# Reshaping a nanobody against an acyl carrier protein

One serine defines an acyl carrier protein: it bears the phosphopantetheine arm that holds growing acyl chains. Our target is an acyl carrier protein from Hyphomicrobiales, and our binder is a nanobody that sits against the helix beginning at that serine. All the structures and binding outcomes here come from computation, not measurement.

Target sequence: MTDETTLIPEISDVLESVTNKRVELSPEMNIVNDLGLDSIAVMNFCMALEDRFDISIPLNDMASVVTVADLANTIETLRSNA

Starting nanobody: QVQLQESGGGLVQPGGSLRLSCAASGSISRALALGWYRQPPGKQREWVATIIAFSLTDYADSVKGRFAISRDNAKNTVYLQMNDLKPEDTAVYYCNADRRGVESWGQGTQVTVSS

Here is the predicted structure of the unmutated complex.
Amino acid sequence: MTDETTLIPEISDVLESVTNKRVELSPEMNIVNDLGLDSIAVMNFCMALEDRFDISIPLNDMASVVTVADLANTIETLRSNA
Amino acid sequence: QVQLQESGGGLVQPGGSLRLSCAASGSISRALALGWYRQPPGKQREWVATIIAFSLTDYADSVKGRFAISRDNAKNTVYLQMNDLKPEDTAVYYCNADRRGVESWGQGTQVTVSS
């Protein structure tokens, strides 16, 4: 069981709630380049992730997040430490 | 509480460069957005640059291509590299950290661009 495969559908749900568009996410997708989010959408996405997963996402933890897999991994780490 | 302290300001000739630093006491890791603002003489504070998640950056039109915001997580520090400075860039520069509308501000550093 890998935590990223169980989280990616939930991350897709959160993205849809922010963008009003459904995107089929895969682990290798690049968050910045492949999802087309502007800075306002990124802020809303991060806040929605915090609300959905009941976590606090520090900017420092997001600095090295490039792919959807990286994001899922970061979320699971933050949930485990919460 | 997080305290932010700016440094690196000074007097510089037009066309010159300065690098501003903003050091946090405590942790700025809880911020969702880090940024720089400036207050020119006799004017209201205005936004300059922001860095957010995934290392996305955004800039005011007046500084695009000349200024670059960055950060160093290990040093708890945010930077503003200012190139090709103009007299219009003269201002007190403030560092800002924001988490869901709760803001922390530094005390400011003076940048003066003059012959």
């Amino acid at each position: 069981m890998t935590d990223e495969t169980t989280l990616i559908p939930e991350i897709s749900d959160v993205l849809e709630s922010v963008t009003n568009k459904r995107v089929e996410l895969s682990p290798e997708m690049n968050i910045v380049n492949d999802l087309g989010l502007d800075s306002i959408a990124v802020m809303n996405f991060c806040m929605a992730l915090e609300d959905r997963f009941d976590i606090s996402i520090p900017l420092n933890d997001m600095a090295s997040v490039v792919t959807v897999a990286d994001l899922a991994n970061t979320i699971e780490t933050l949930r485990s430490n919460a | 509480q997080v305290q932010l302290q700016e440094s690196g300001g000074g007097l510089v000739q037009p066309g010159g460069s300065l690098r501003l630093s903003c050091a946090a006491s405590g942790s700025i890791s809880r911020a969702l957005a880090l940024g720089w603002y400036r207050q020119p003489p006799g004017k209201q504070r205005e936004w300059v640059a922001t860095i957010i998640a995934f290392s996305l950056t955004d800039y005011a039109d007046s500084v695009k291509g000349r200024f670059a915001i960055s950060r160093d997580n290990a040093k708890n520090t945010v930077y503003l590299q200012m190139n090709d400075l103009k007299p219009e860039d003269t201002a007190v520069y403030y560092c800002n950290a924001d988490r869901r509308g709760v803001e922390s501000w530094g005390q400011g550093t003076q940048v003066t661009v003059s012959s």

Residues are numbered sequentially along each chain, without an antibody numbering scheme. The target's serine is S39, and its helix continues through greasy V42, M43, C46 and M47 to acidic E50 and D51. Nearby lies a stretch containing I57, L59 and M62.

In the starting model, the nanobody's CDR1 loop covers target M43, M47 and L59. CDR2 lies over target S39 and V42, with its F54 in a hydrophobic pocket, and the CDR3 arginines R99 and R100 meet the acids. Each mutant is built on the running best and compared with it.

## A33G

Once A33G is introduced, the predicted interaction weakens. The binder's A33 packs against target M43, which glycine only grazes. Losing that methyl group, or loosening the CDR1 backbone, may be the cost in this setting.

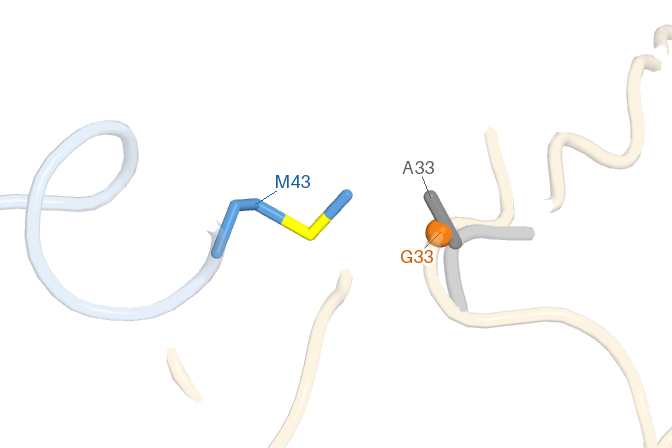
A33G beside target M43, with the old side chain in gray, the new one in orange and target residues in blue. These views use one predicted model apiece and draw its polar contacts as dashes; the text goes by what most predictions agree on, which may be fewer bonds.

## L32I/A33P/I51M

For L32I/A33P/I51M, the prediction is strongly unfavorable. The binder's L32 and A33 normally cover target M43, with L32 also reaching M47, while CDR2's I51 skims target L59. The mutant has no reliable placement on the target. A β-branched residue followed by proline could distort CDR1, but the three replacements cannot be separated.

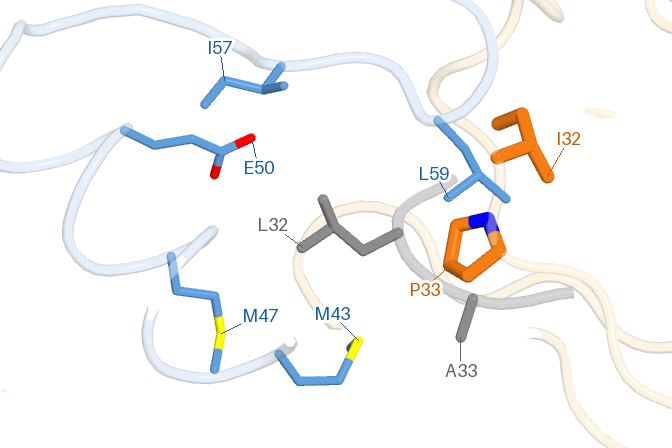
L32I and A33P laid onto the earlier design's pose, with target M43, M47, E50, I57 and L59.

## L32F

The L32F change seems to hurt predicted binding. Leucine spans target M43 and M47, whereas phenylalanine lies against M47 and E50. In this pose, trading a methionine for a charged neighbor is plausibly a poor deal for an aromatic ring.

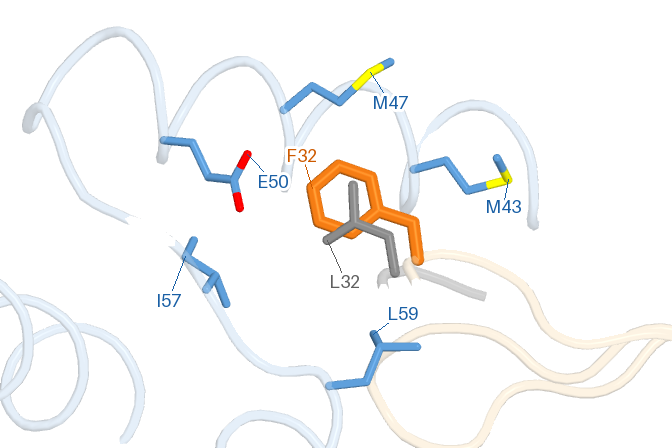
L32F among target M43, M47, E50, I57 and L59.

## R30M/L56I/R99Y

R30M/L56I/R99Y is a probable improvement in the model. The binder's R30 has no lasting contact, but M30 nestles among target C46, L49, I57 and M62 and forms a backbone hydrogen bond with I57. In CDR2, I56 keeps the leucine's contact with target V42 but not V32. In CDR3, Y99 hydrogen-bonds to target E50, replacing a salt bridge to E50 and a hydrogen bond to S56.

The pose shifts too. The binder's I28 takes over from S29 in pairing with the backbone of target L59, S29 now bonds to target E50, and L32 loses its packing on the methionines. Burying a flexible, nonpolar side chain at position 30 is an appealing explanation, though the gain belongs to all three replacements together. This mutant becomes the running best.

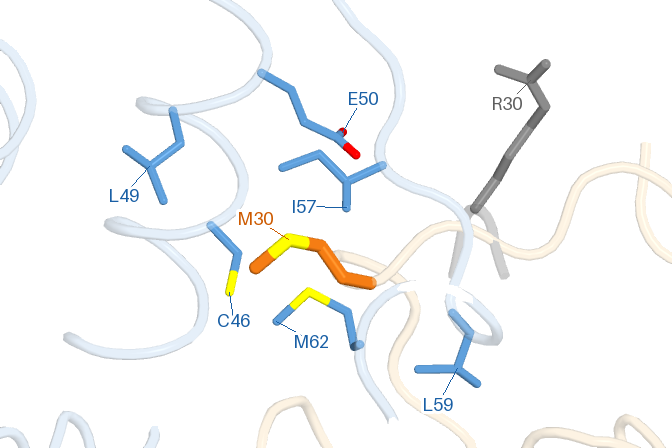
R30M, with the old binder laid onto the new pose, among target C46, L49, E50, I57, L59 and M62.

## F54Y

With F54Y in place, the predicted interaction weakens sharply. The binder's F54 sits among target I31, V32, V42 and M62, and the tyrosine version finds no dependable pose. The only addition is a hydroxyl, which suggests that this nonpolar pocket lacks either room or a hydrogen-bond partner for it.

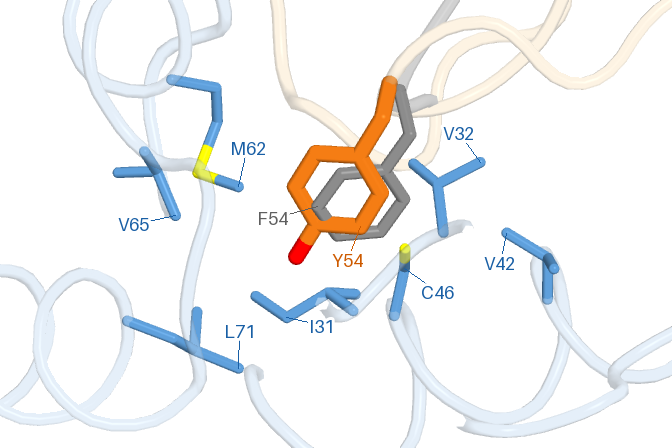
F54Y with target I31, V32, V42, C46, M62, V65 and L71.

## L32P

L32P comes out as highly unfavorable in the calculation. The binder's L32 now only brushes target M43, so proline's lack of contact seems a small loss. But neighboring A31 also comes off target C46, hinting that proline's constrained backbone disturbs the loop.

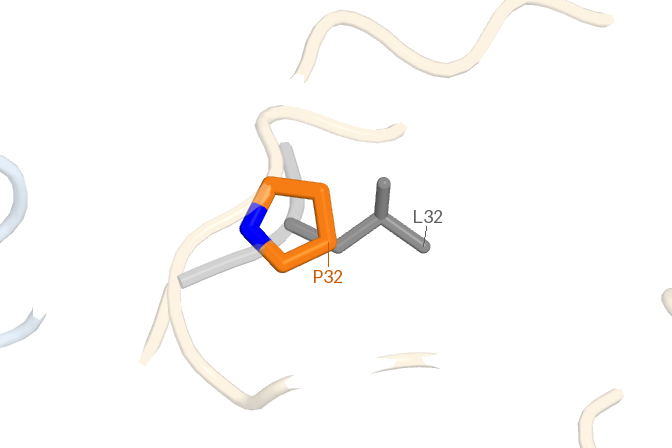
L32P, with no target residue close enough to be drawn.

## A31D/F54Y/I56F

The A31D/F54Y/I56F combination seems to hurt predicted binding badly, leaving no trustworthy pose. Aspartate puts a charge where the binder's A31 meets target C46 and M47, and phenylalanine adds bulk where I56 meets target V42. Since F54Y is very damaging alone, we learn little about the other two.

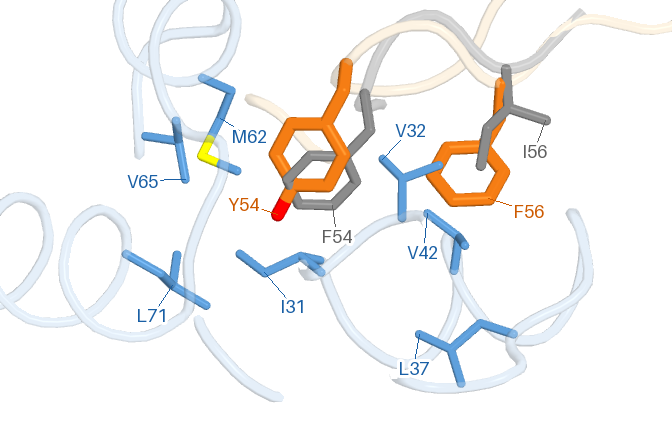
F54Y and I56F with target I31, V32, L37, V42, M62, V65 and L71.

## A33G/I52L/I56L

The model makes A33G/I52L/I56L a probable impairment. The binder's G33 loses the alanine's faint touch on target M43. L52 covers target S39, V42 and M43 just as isoleucine does, and L56 adds target D38 to V42. Elsewhere, the binder's F54 gains target F45 and its N73 gains A63. These contacts do not explain the decline: touching more residues need not mean a better fit.

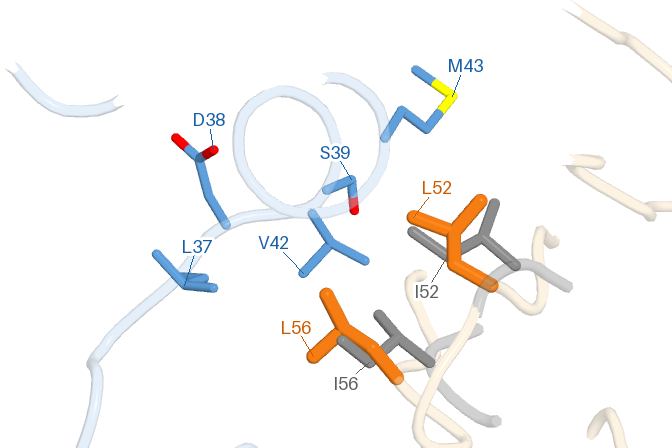
I52L and I56L with target L37, D38, S39, V42 and M43.

## I28N/I52M/F54M

Once I28N/I52M/F54M is introduced, modelled binding falls steeply and no convincing pose remains. Three hydrophobic contacts change together: the binder's I28 on target L59, I52 on the start of the helix, and F54 in its pocket. Asparagine is polar, and methionine is floppier than either residue it replaces, so any of them could contribute.

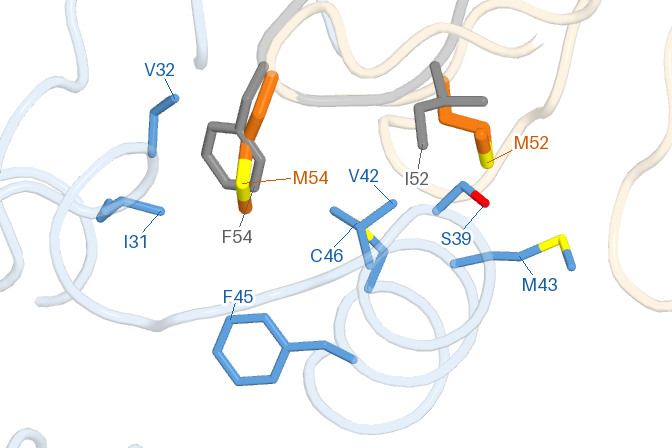
F54M and I52M with target I31, V32, S39, V42, M43, F45 and C46.

## F54Y/I56M/R100N

For F54Y/I56M/R100N, the forecast is very unfavorable, with no reliable pose. The binder's R100 normally lies along target M47, hydrogen-bonds to its backbone and forms a salt bridge with D51, a job for which asparagine is too short and uncharged. I56M alters the contact with target V42. Again, F54Y could account for the result by itself.

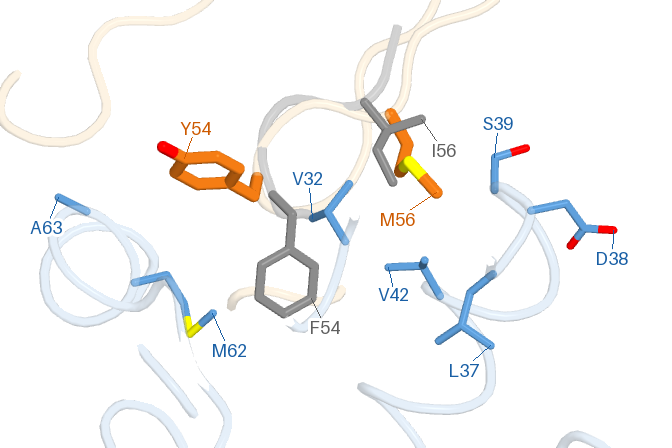
F54Y and I56M with target V32, L37, D38, S39, V42, M62 and A63.

## M30Y/I56N/R100L

The M30Y/I56N/R100L change seems to do great harm to predicted binding, and the model cannot place it with confidence. A rigid ring replaces the binder's M30 between target C46, L49, I57 and M62. A polar amide replaces I56 against target V42, and leucine cannot make R100's salt bridge to target D51. Each is a plausible mismatch, but none is isolated.

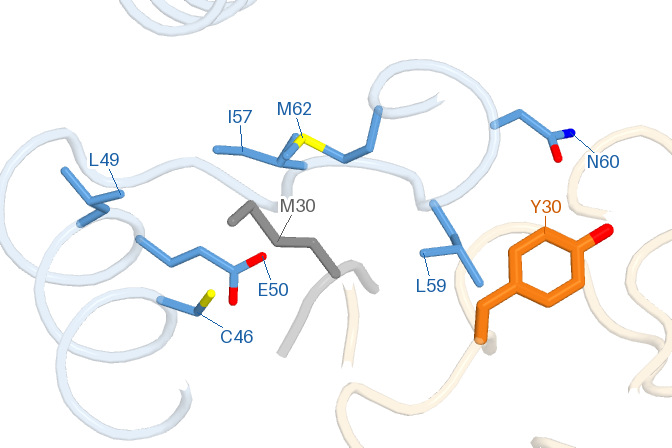
M30Y laid onto the earlier design's pose, with target C46, L49, E50, I57, L59, N60 and M62.

## A31I

A31I is probably a wash for predicted binding. Isoleucine keeps the alanine's contacts with target C46 and M47 and extends to E50. The binder's F54 picks up target C46, while Y99 loses its hydrogen bond to target E50. Gains and losses may cancel, and the running best keeps A31.

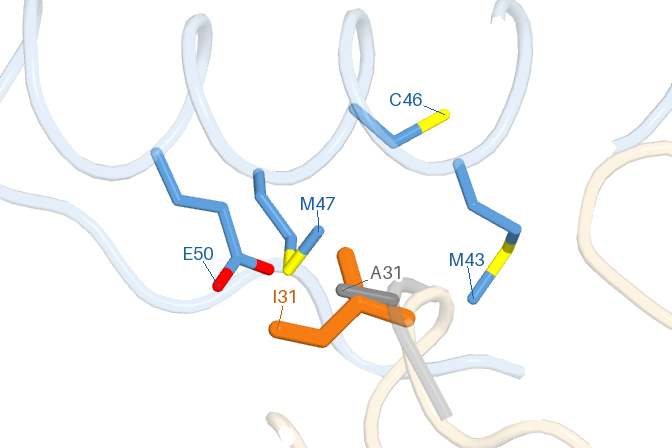
A31I with target M43, C46, M47 and E50.

## A31F/L34M/R100K

With A31F/L34M/R100K, the computed interaction weakens greatly and has no dependable pose. Phenylalanine may be too large for the binder's position 31, against target C46 and M47. Lysine keeps R100's charge near target D51 but lacks its broad hydrogen-bonding head, and L34M changes a residue that only skims target L59. The blame cannot be assigned.

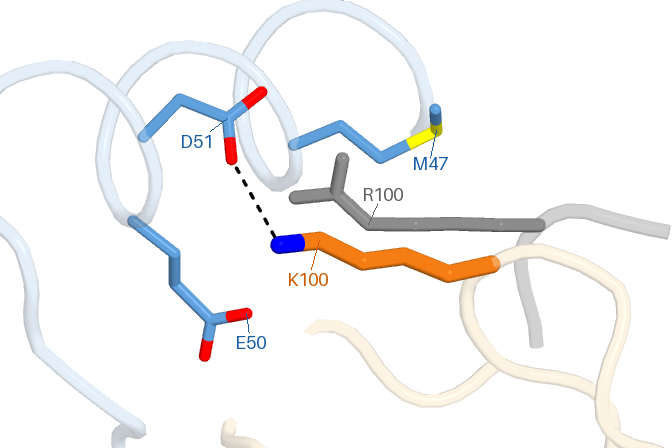
R100K with target M47, E50 and D51.

## S55G

S55G has essentially no predicted effect. Although the binder's position 55 lies between F54 and I56, neither serine nor glycine keeps a contact with the target there. The running best retains serine.

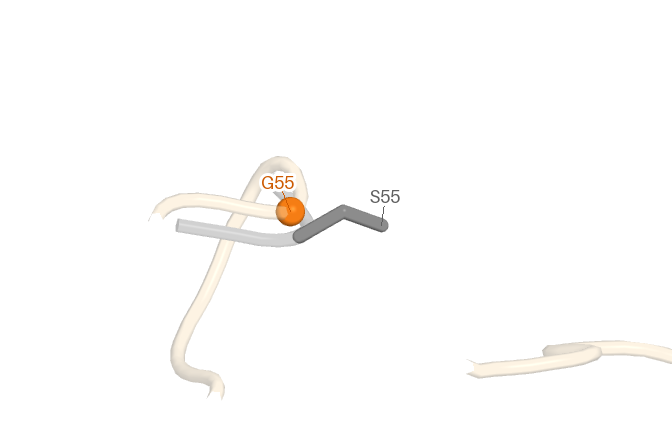
S55G, with no target residue near enough to be drawn.

## S29D/L34P/F54P

The S29D/L34P/F54P change appears to hurt modelled binding severely, with no credible pose left. Aspartate sets a negative charge where the binder's S29 bonds to acidic target E50. Proline at 54 removes the ring from the pocket, and proline at 34, a position hardly in contact, may strain the nanobody's own fold. Any of these might suffice.

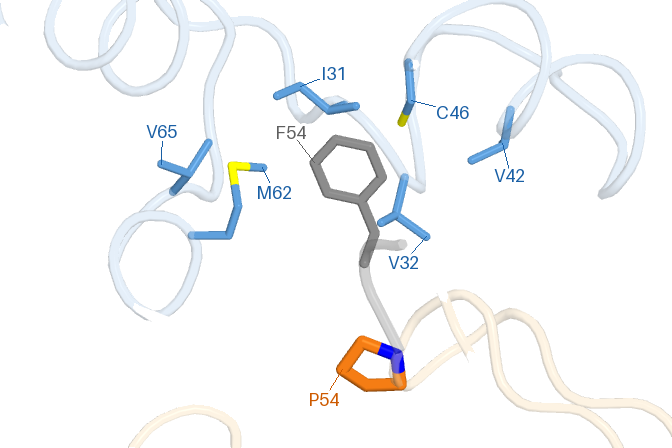
F54P laid onto the earlier design's pose, with target I31, V32, V42, C46, M62 and V65.

## L32F

L32F, now on the design carrying M30, is a probable improvement by the calculation. Like leucine, the ring only brushes target M43. The differences lie elsewhere: the binder's M30 adds target E50 and framework N73 bonds to the backbone of target L59, while A31 loses target C46 and Y99 its bond to E50.

This replacement was unfavorable in the starting pose, where leucine had real packing to lose. Here the ring may help by settling CDR1, though the contacts offer no clear explanation. F32 joins the running best.

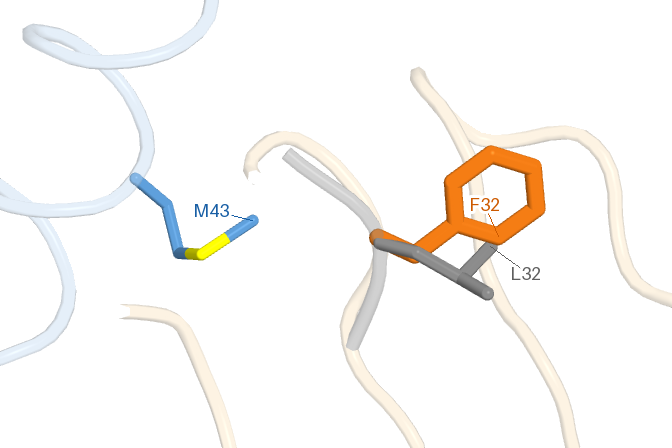
L32F beside target M43.

## M30G/F32L/Y99R

Once M30G/F32L/Y99R is introduced, the predicted interaction becomes much weaker. The binder's G30 keeps the backbone bond to target I57 but loses all the methionine's packing. L32 grazes target M43 and L59. R99 and R100 both gain salt bridges to target E50 and F54 reaches target V65, while S29 and N73 lose their hydrogen bonds.

The added charge pairs evidently do not compensate. Emptying the hollow around position 30 is a likely cause, but the mutant also undoes the favorable L32F.

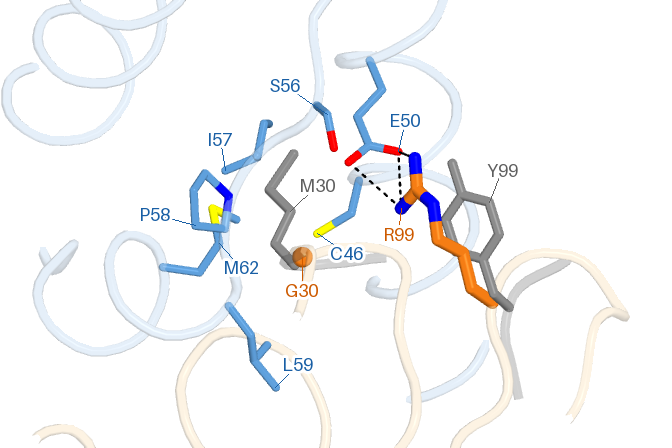
M30G and Y99R with target C46, E50, S56, I57, P58, L59 and M62.

## S29Y/F32H/R100N

For S29Y/F32H/R100N, the prediction is heavily unfavorable. The binder's Y29 rests on target S56 and I57 instead of bonding to E50, and H32 has no lasting contact. N100 still touches target M47 but loses both the bond to its backbone and the salt bridge to D51. Together, these losses suggest that the acidic end of the helix needs its polar partners.

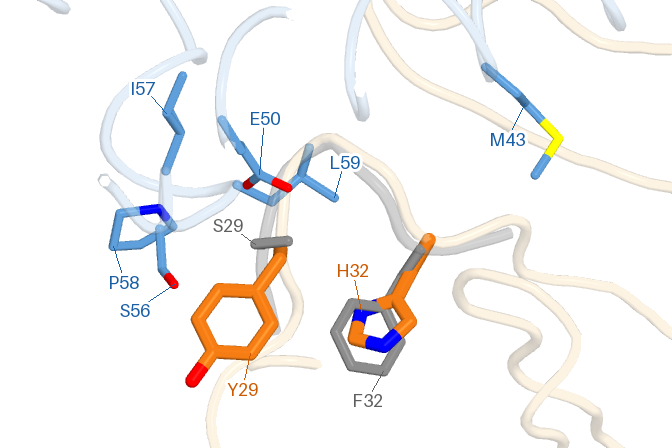
S29Y and F32H with target M43, E50, S56, I57, P58 and L59.

## A33G/T50L/I52V

The A33G/T50L/I52V change seems to help predicted binding. The binder's G33 grazes target M43 as alanine does. L50 comes lightly against target S39 and M43, which threonine does not steadily reach, and the smaller V52 still covers S39, V42 and M43. The binder's A31 regains target C46 and I56 meets target S39, while F54 loses target V32.

Trimming positions 33 and 52 while enlarging 50 may let the helix seat better. A33G was unfavorable alone in the starting design, so its value may depend on its neighbors. All three replacements are carried forward.

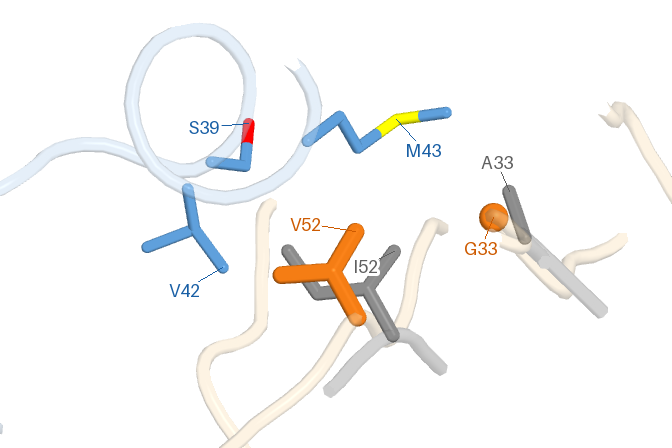
I52V and A33G with target S39, V42 and M43.

## What this target wants

That last mutant is the overall best, with a confidently modelled interface and predicted binding far better than the start. It carries R30M/L32F/A33G/T50L/I52V/L56I/R99Y.

Final nanobody: QVQLQESGGGLVQPGGSLRLSCAASGSISMAFGLGWYRQPPGKQREWVALIVAFSITDYADSVKGRFAISRDNAKNTVYLQMNDLKPEDTAVYYCNADYRGVESWGQGTQVTVSS

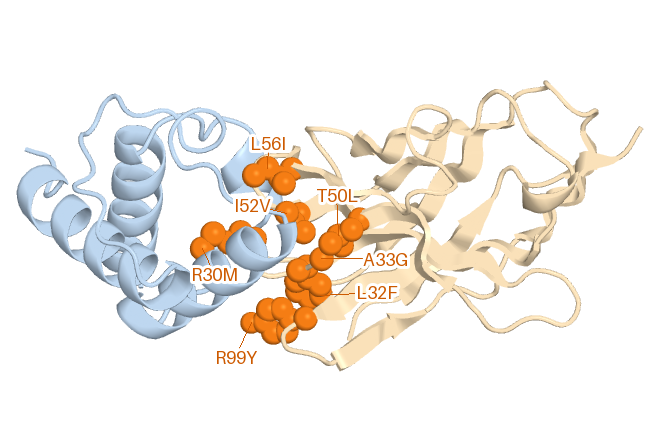
The whole final complex, with the target in pale blue, the binder in pale orange and side chains that differ from the start as orange spheres.

The predictions favor two hydrophobic anchors on the binder. F54 fills the pocket formed by target I31, V42 and M62, where even an added hydroxyl is poorly tolerated. M30 lies among target C46, L49, I57 and M62, although its contribution was never tested alone. Backbone hydrogen bonds from binder I28 and M30 to target L59 and I57 hold CDR1 alongside.

Along the helix, the favored binder side chains are modest and nonpolar: alanine or isoleucine at 31, valine at 52 together with G33 and L50, and isoleucine at 56. Phenylalanine is preferred at 32 only in the shifted pose. At the acidic end, the best design offers S29 and Y99 to target E50, and R100 to target D51 and the M47 backbone.

The predictions argue against tyrosine at binder position 54 and proline at 32. Less directly, since these changes always came with others, they also discourage other loop prolines, aspartates facing the helix, and replacing M30 or R100.